# Nanobody design against the RamR helix-turn-helix domain

Target, the LuxR-type HTH domain of the response regulator RamR from Streptomyces coelicolor: LKGAEMPLTTRELGVLTLASQGAPIAEIAARLHLSRGTVRNYMATAVRKVGARNRVDAIRIVQSAG

Starting nanobody, numbered sequentially rather than by an antibody scheme: QVQLVESGGGSVQAGGSLRLSCAASGKISDNHVFGWFRQAPGKEREGVAALIKRNGNTYYADSVKGRFTVSLDNAKNTVYLQMNSLKPEDTALYYCAADDNPPGDYLDDWWYDYWGQGTQVTVSA

Predicted complex (target, then binder):
Amino acid sequence: LKGAEMPLTTRELGVLTLASQGAPIAEIAARLHLSRGTVRNYMATAVRKVGARNRVDAIRIVQSAG
Amino acid sequence: QVQLVESGGGSVQAGGSLRLSCAASGKISDNHVFGWFRQAPGKEREGVAALIKRNGNTYYADSVKGRFTVSLDNAKNTVYLQMNSLKPEDTALYYCAADDNPPGDYLDDWWYDYWGQGTQVTVSA
Repeated sequence: LKGAEMPLTTRELGVLTLASQGAPIAEIAARLHLSRGTVRNYMATAVRKVGARNRVDAIRIVQSAG
Repeated sequence: QVQLVESGGGSVQAGGSLRLSCAASGKISDNHVFGWFRQAPGKEREGVAALIKRNGNTYYADSVKGRFTVSLDNAKNTVYLQMNSLKPEDTALYYCAADDNPPGDYLDDWWYDYWGQGTQVTVSA
């Protein structure tokens, strides 16, 4: 991964991936069988773990590594 | 658990001013952040301004800095957006939103749980 030192969990990566495809929190929650609050927490943790400034930056970082 | 009702929209000529209001009710904590968002026809919704209830700190999109001011009446839990020097490009449906302690980017609508119904602002040339 470029510019990041992080072990994203499967759930964190899943949330990031779906958000990168344009999915809102409610759709992600439904698809992953999680609460909205849990989806928010996974996204926030993923953003922190990849060293991103914000959610959009985190998506960009993960997409360029991919 | 939070209800938001916008008002104050309308039509003005370019260069004019409008003041939008957003009355918030329900379970509101000092950690709440209030955001103003807008969506023009055919465009994606974008963040305009945000205010943190606890400390009054404000944040603005570059496109509105110096022209728009967000403020809060803490006693009434009412958020205002003063819009000066309006341009036709400001024409949009304006939404008030709230979230309890959103991480990071307060102008990112993805994080906000509570939304008003919107109030239309139209700026004619």

All structures and outcomes here are computed predictions, and none has been tested in the laboratory.

## CDR1 and the CDR3 loop

Trial 1. How does the starting nanobody fare with S29F+D113E?

Result: It ranks better and becomes the baseline. In CDR3, D113 forms a salt bridge with the target's R36, whereas the longer E113 packs against that arginine. Position 29, in CDR1, has no lasting contact with the target as either serine or phenylalanine. The contacts do not explain the gain, and neither change can be credited alone.

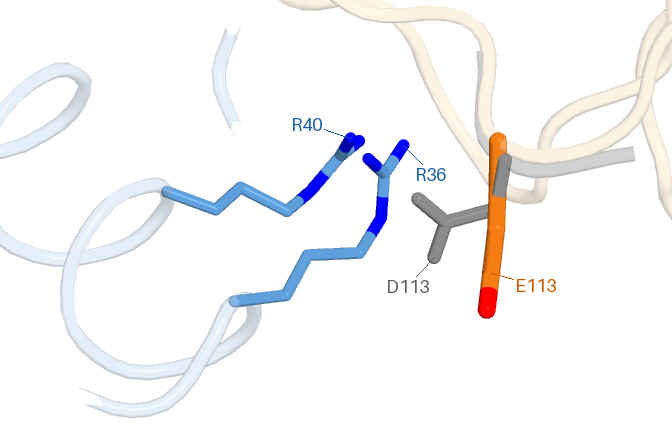
D113E near the target's R36 and R40, with the old side chain gray, the new one orange and target residues blue. The close-ups each come from a single predicted structure, whose polar contacts are dashed; the text counts only contacts that most of the models share.

Trial 2. What does G104L+D108S do in the middle of CDR3?

Result: The variant ranks far worse, and no reliable pose is predicted. The baseline's D108 pairs with the target's R55, a salt bridge that a short, neutral serine cannot make. G104 only grazes the target's R53 and N54, but leucine adds bulk and restricts the backbone. Either the lost charge or an altered loop could be responsible.

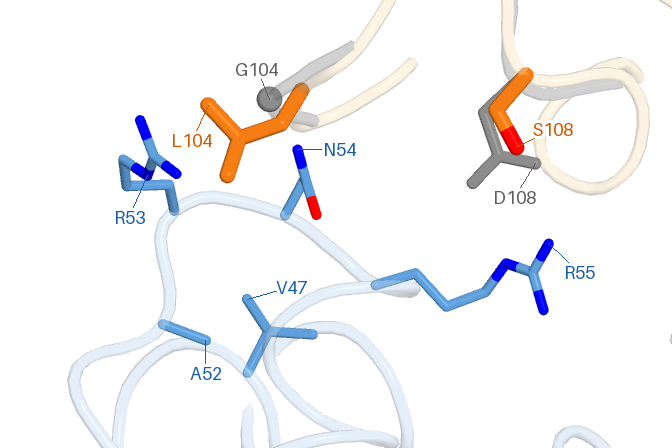
G104L+D108S laid onto the baseline pose, with the target's V47, A52, R53, N54 and R55.

Trial 3. How does P102A+D105P+Y112R compare with the baseline?

Result: This combination ranks far worse, with no dependable placement on the target. Before the changes, D105 rests on the target's N54, while P102 and Y112 brush its R40 and R36, respectively. Removing one proline and adding another may reshape CDR3. The loop also loses an acid and gains a base, which probably suits this arginine-rich surface poorly.

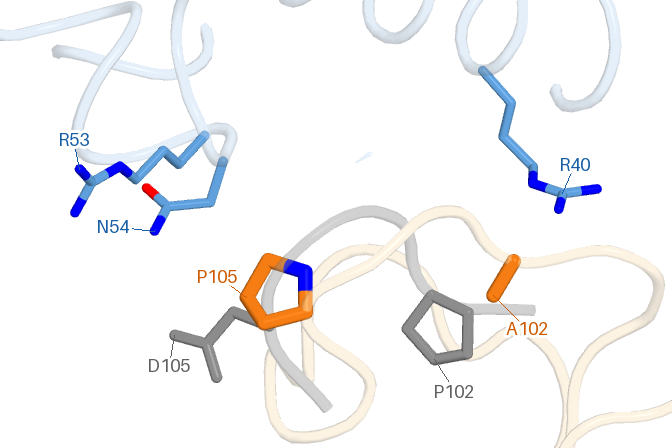
D105P and P102A, with the target's R40, R53 and N54.

## Around the target's R40 and R55

Trial 4. What follows from D99N+W111L+Y112F?

Result: The design ranks far worse and has no convincing pose. In the baseline, W111 lies against the target's R40, M43, A44 and R55, and its backbone hydrogen-bonds to R40. Leucine offers much less surface than the broad indole ring, making it a plausible cause. However, D99N also removes the charge that pairs with R40, and Y112F removes a hydroxyl near the target's R36.

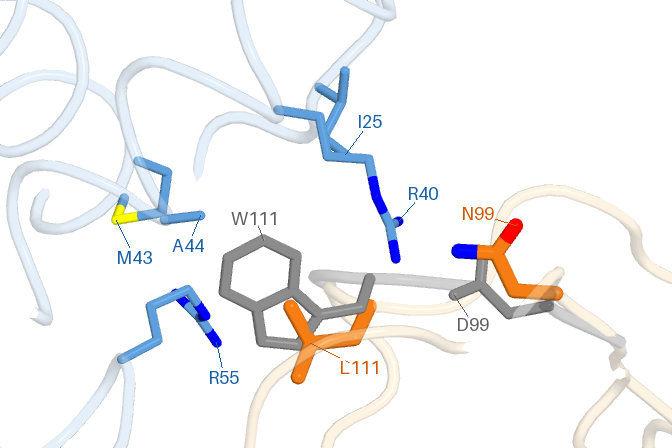
W111L and D99N laid onto the baseline pose, with the target's I25, R40, M43, A44 and R55.

Trial 5. What happens when D99N comes with E113D instead?

Result: The two designs rank about the same, and the baseline stays. The variant adopts a different pose. N99 packs against and hydrogen-bonds to the target's N54, in place of the old salt bridge with R40. D113 leaves the target's R36 to lie against N54 and R55, forming a salt bridge with R55 and a hydrogen bond to its backbone. D99N is thus tolerable in this pairing, which hints that the aromatic changes matter in trial 4.

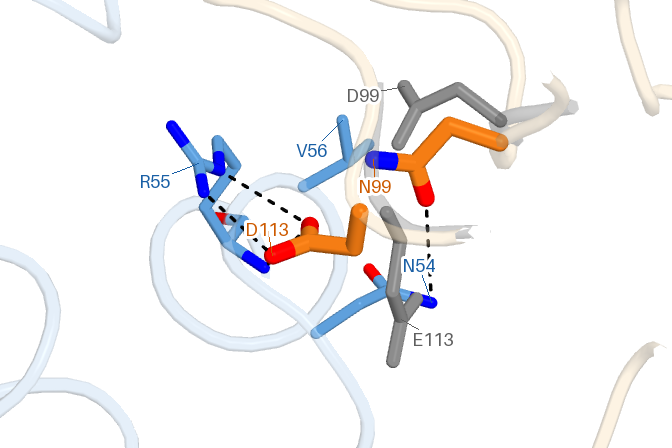
E113D+D99N with the old binder laid onto the new pose, beside the target's N54, R55 and V56.

Trial 6. Where does P103G+E113D leave the design?

Result: It ranks far worse, and the prediction settles on no clear pose. P103 has only a glancing contact with the target's R40, and E113 packs against R36. Aspartate at 113 is compatible with a pose both at the start and in trial 5, so suspicion falls more on P103G. Exchanging rigid proline for flexible glycine may loosen the loop.

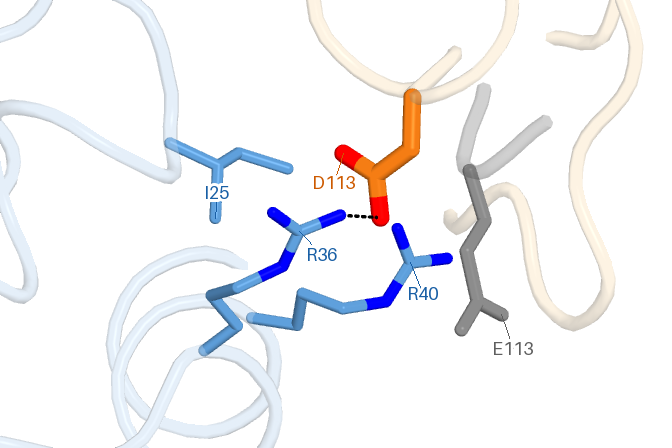
E113D with the target's I25, R36 and R40.

Trial 7. How does W110L+E113D fare?

Result: This pair ranks far worse, without a trustworthy pose. The baseline's W110 sits against the target's A19, I25, I28, M43 and R55 and hydrogen-bonds to the backbone of A23. Leucine is hydrophobic too, but it has neither a flat ring nor a side-chain donor. Poorer filling of this largely nonpolar patch is a likely explanation, although E113D may contribute.

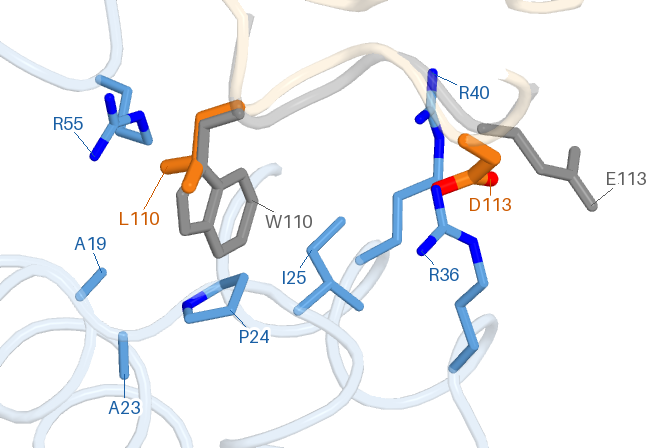
W110L+E113D laid onto the baseline pose, with the target's A19, A23, P24, I25, R36, R40 and R55.

Trial 8. What is the effect of D99S+D108G+Y112L?

Result: The variant ranks far worse and cannot be placed with confidence. D99 and D108 form the baseline's salt bridges to the target's R40 and R55, and neither replacement is charged. Leucine also removes the ring at 112, near the target's R36. Weaker charge complementarity is a reasonable inference, but the changes cannot be separated.

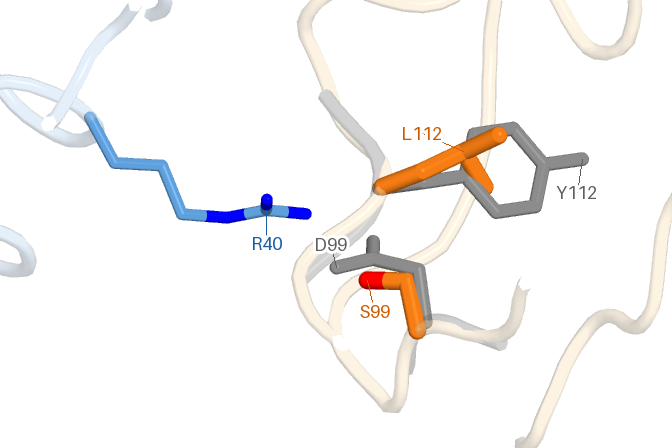
D99S and Y112L laid onto the baseline pose, with the target's R40.

Trial 9. Where does G104S+D108G+W110S stand?

Result: It ranks far worse, and its pose is uncertain. Serine at 110 could cover little of the patch around the target's I25 and M43. Glycine at 108 gives up the salt bridge to R55, an arginine that W110 also touches. These losses probably outweigh the small addition at 104, near the target's R53 and N54, though a loop effect remains possible.

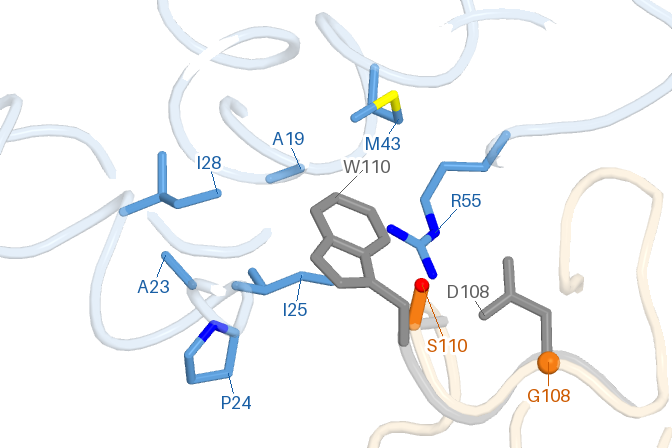
W110S and D108G laid onto the baseline pose, with the target's A19, A23, P24, I25, I28, M43 and R55.

## The target's N41 and N54 and their neighbors

Trial 10. What does P103Y+D105E do?

Result: The design ranks better, and both changes enter the baseline. Where P103 only skims the target's R40, Y103 packs against A44 and hydrogen-bonds to N41 on the same helix. Tyrosine suits such a spot by combining a ring with a polar tip. E105 keeps the contact that D105 has with the target's N54, and it also reaches R55, packing against it and hydrogen-bonding to its backbone. Either change may account for the gain. Proline is evidently dispensable at 103, so glycine's flexibility or small size better fits trial 6.

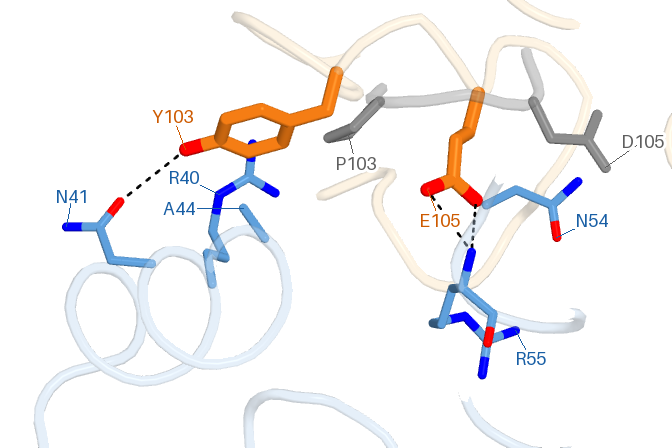
D105E+P103Y with the target's R40, N41, A44, N54 and R55.

Trial 11. How does the new baseline respond to H32Y+P102D+W110F?

Result: The variant ranks better and takes over as the baseline. F110 retains the tryptophan's packing against the target's I25, M43 and R55, but loses A19 and the hydrogen bond to A23. It now also lies against R40 and bonds to it through the binder's backbone. Neither Y32, in CDR1, nor D102 touches the target consistently.

The target's R40 changes partners more widely. It loses its salt bridge with the binder's D99 and its hydrogen bonds to the backbones of N101 and W111. It gains packing from Y103, a hydrogen bond to the Y112 backbone and a salt bridge with E113. This rearrangement may underlie the improvement, though no single change can claim it.

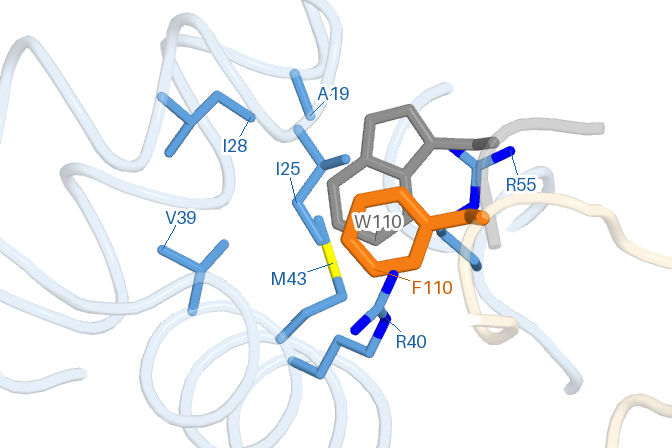
W110F with the target's A19, I25, I28, V39, R40, M43 and R55.

Trial 12. What comes of D99V+E105I?

Result: The pair ranks far worse. I105 packs against the target's V47, giving up the glutamate's contacts with N54 and R55, including the hydrogen bond. V99 loses what is by now only a light touch on R40. Elsewhere, Y103 touches the target's N41 without hydrogen-bonding to it, while the binder's D108 packs against R55 and D109 gains a salt bridge there. The new contacts apparently fail to compensate, and replacing acids with nonpolar residues probably weakens the predicted attraction to this basic surface.

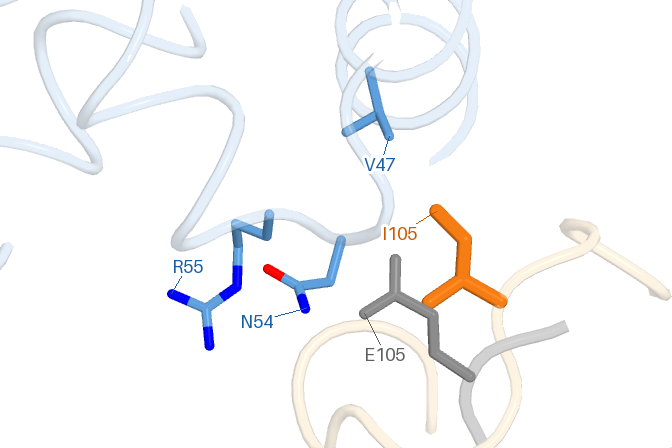
E105I with the target's V47, N54 and R55.

## The nonpolar patch and the target's R36

Trial 13. How does D30S+F110W+E113D compare?

Result: It ranks worse, although the contacts hardly differ. W110 keeps those of F110 and adds the target's V39, without recovering the hydrogen bond to A23. D113, like E113, forms salt bridges with the target's R36 and R40. Position 30, in CDR1, makes no lasting contact either way. The contacts leave the drop unexplained, and it cannot be assigned to tryptophan alone.

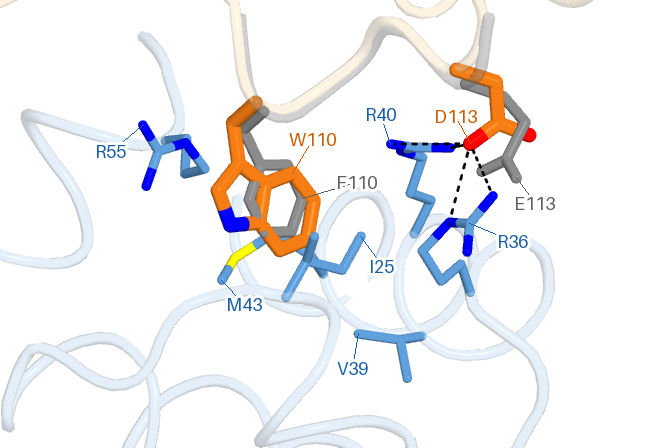
F110W+E113D with the target's I25, R36, V39, R40, M43 and R55.

Trial 14. What happens with F110V+W111F+E113N?

Result: This design ranks far worse, and no credible pose emerges. In the baseline, F110 and W111 together cover the target's I25, R40, M43, A44 and R55. Both side chains shrink, probably leaving less surface against the nonpolar residues and the long arginine side chains. N113 also lacks the charge needed for salt bridges with the target's R36 and R40.

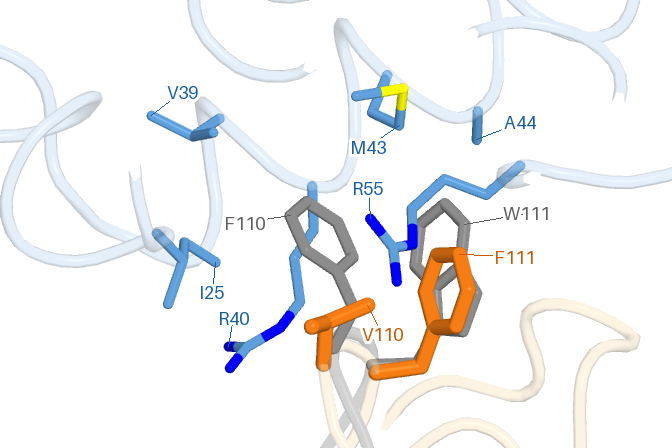
F110V and W111F laid onto the baseline pose, with the target's I25, V39, R40, M43, A44 and R55.

Trial 15. How does D108E+Y112W+E113S fare?

Result: The variant ranks far worse, with its position on the target unresolved. Serine cannot maintain E113's salt bridges to the target's R36 and R40. The other changes preserve chemical character but add size. E108 may fit the target's R55 less well than aspartate, and W112 may displace the backbone that bonds to R40. Any of these could contribute.

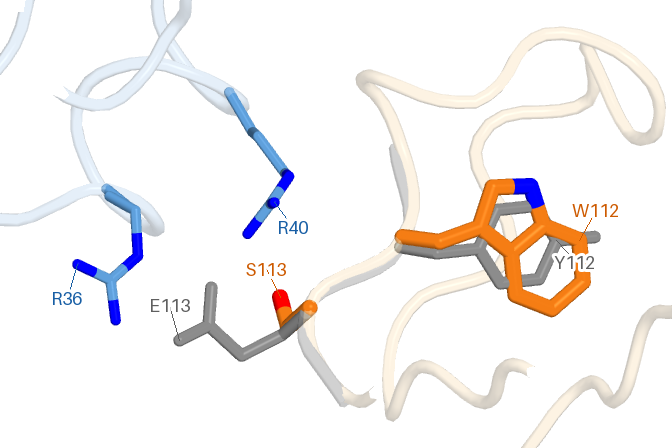
E113S and Y112W laid onto the baseline pose, with the target's R36 and R40.

Trial 16. What does D99K+E105N+F110L do?

Result: It ranks far worse and yields no reliable pose. K99 brings a positive charge near the target's R40. N105 is shorter than the glutamate that reaches the target's N54 and R55, and it is uncharged. L110 removes the ring from the patch at I25 and M43, as in trial 7. Charge mismatch and poorer packing are both plausible causes.

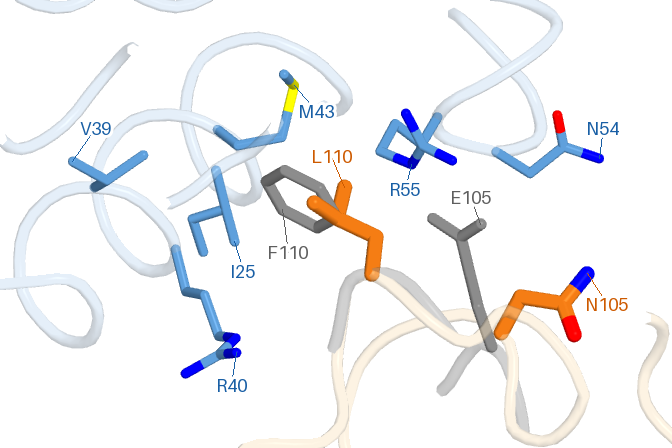
F110L and E105N laid onto the baseline pose, with the target's I25, V39, R40, M43, N54 and R55.

## The complete interface

The best design is the baseline from trial 11, carrying S29F+H32Y+P102D+P103Y+D105E+W110F+D113E. It ranks far better than the start, and its interface is predicted with confidence.

Final sequence: QVQLVESGGGSVQAGGSLRLSCAASGKIFDNYVFGWFRQAPGKEREGVAALIKRNGNTYYADSVKGRFTVSLDNAKNTVYLQMNSLKPEDTALYYCAADDNDYGEYLDDFWYEYWGQGTQVTVSA

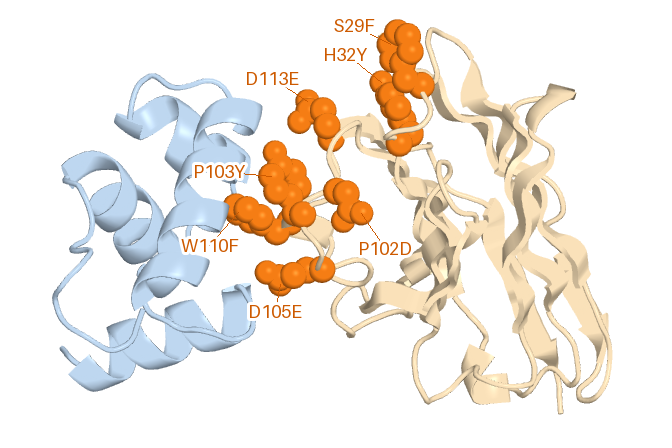
The final complex, with the target pale blue, the binder pale orange and side chains that differ from the start as orange spheres.

The predictions favor a CDR3 with an aromatic center and acidic surroundings. The binder's F110 and W111 cover the target's R40, M43 and R55, with F110 extending to I25 and W111 to A44. Phenylalanine and tryptophan both support a pose at 110, while only tryptophan does so among the residues tried at 111. Y103 adds packing and a hydrogen bond to the target's N41.

Around these rings, the favored design has D108 paired with the target's R55, E113 paired with R36 and R40, and E105 reaching N54 and the R55 backbone. The backbones of the binder's F110 and Y112 also bond to R40, so loop shape probably matters too.

The predictions argue against nonaromatic residues at 110, smaller ones at 111, replacing D108 or Y112, removing the charge at 105 or 113, and adding basic residues near the target's arginines. Because every trial combines changes, these preferences are inferred from patterns rather than established position by position.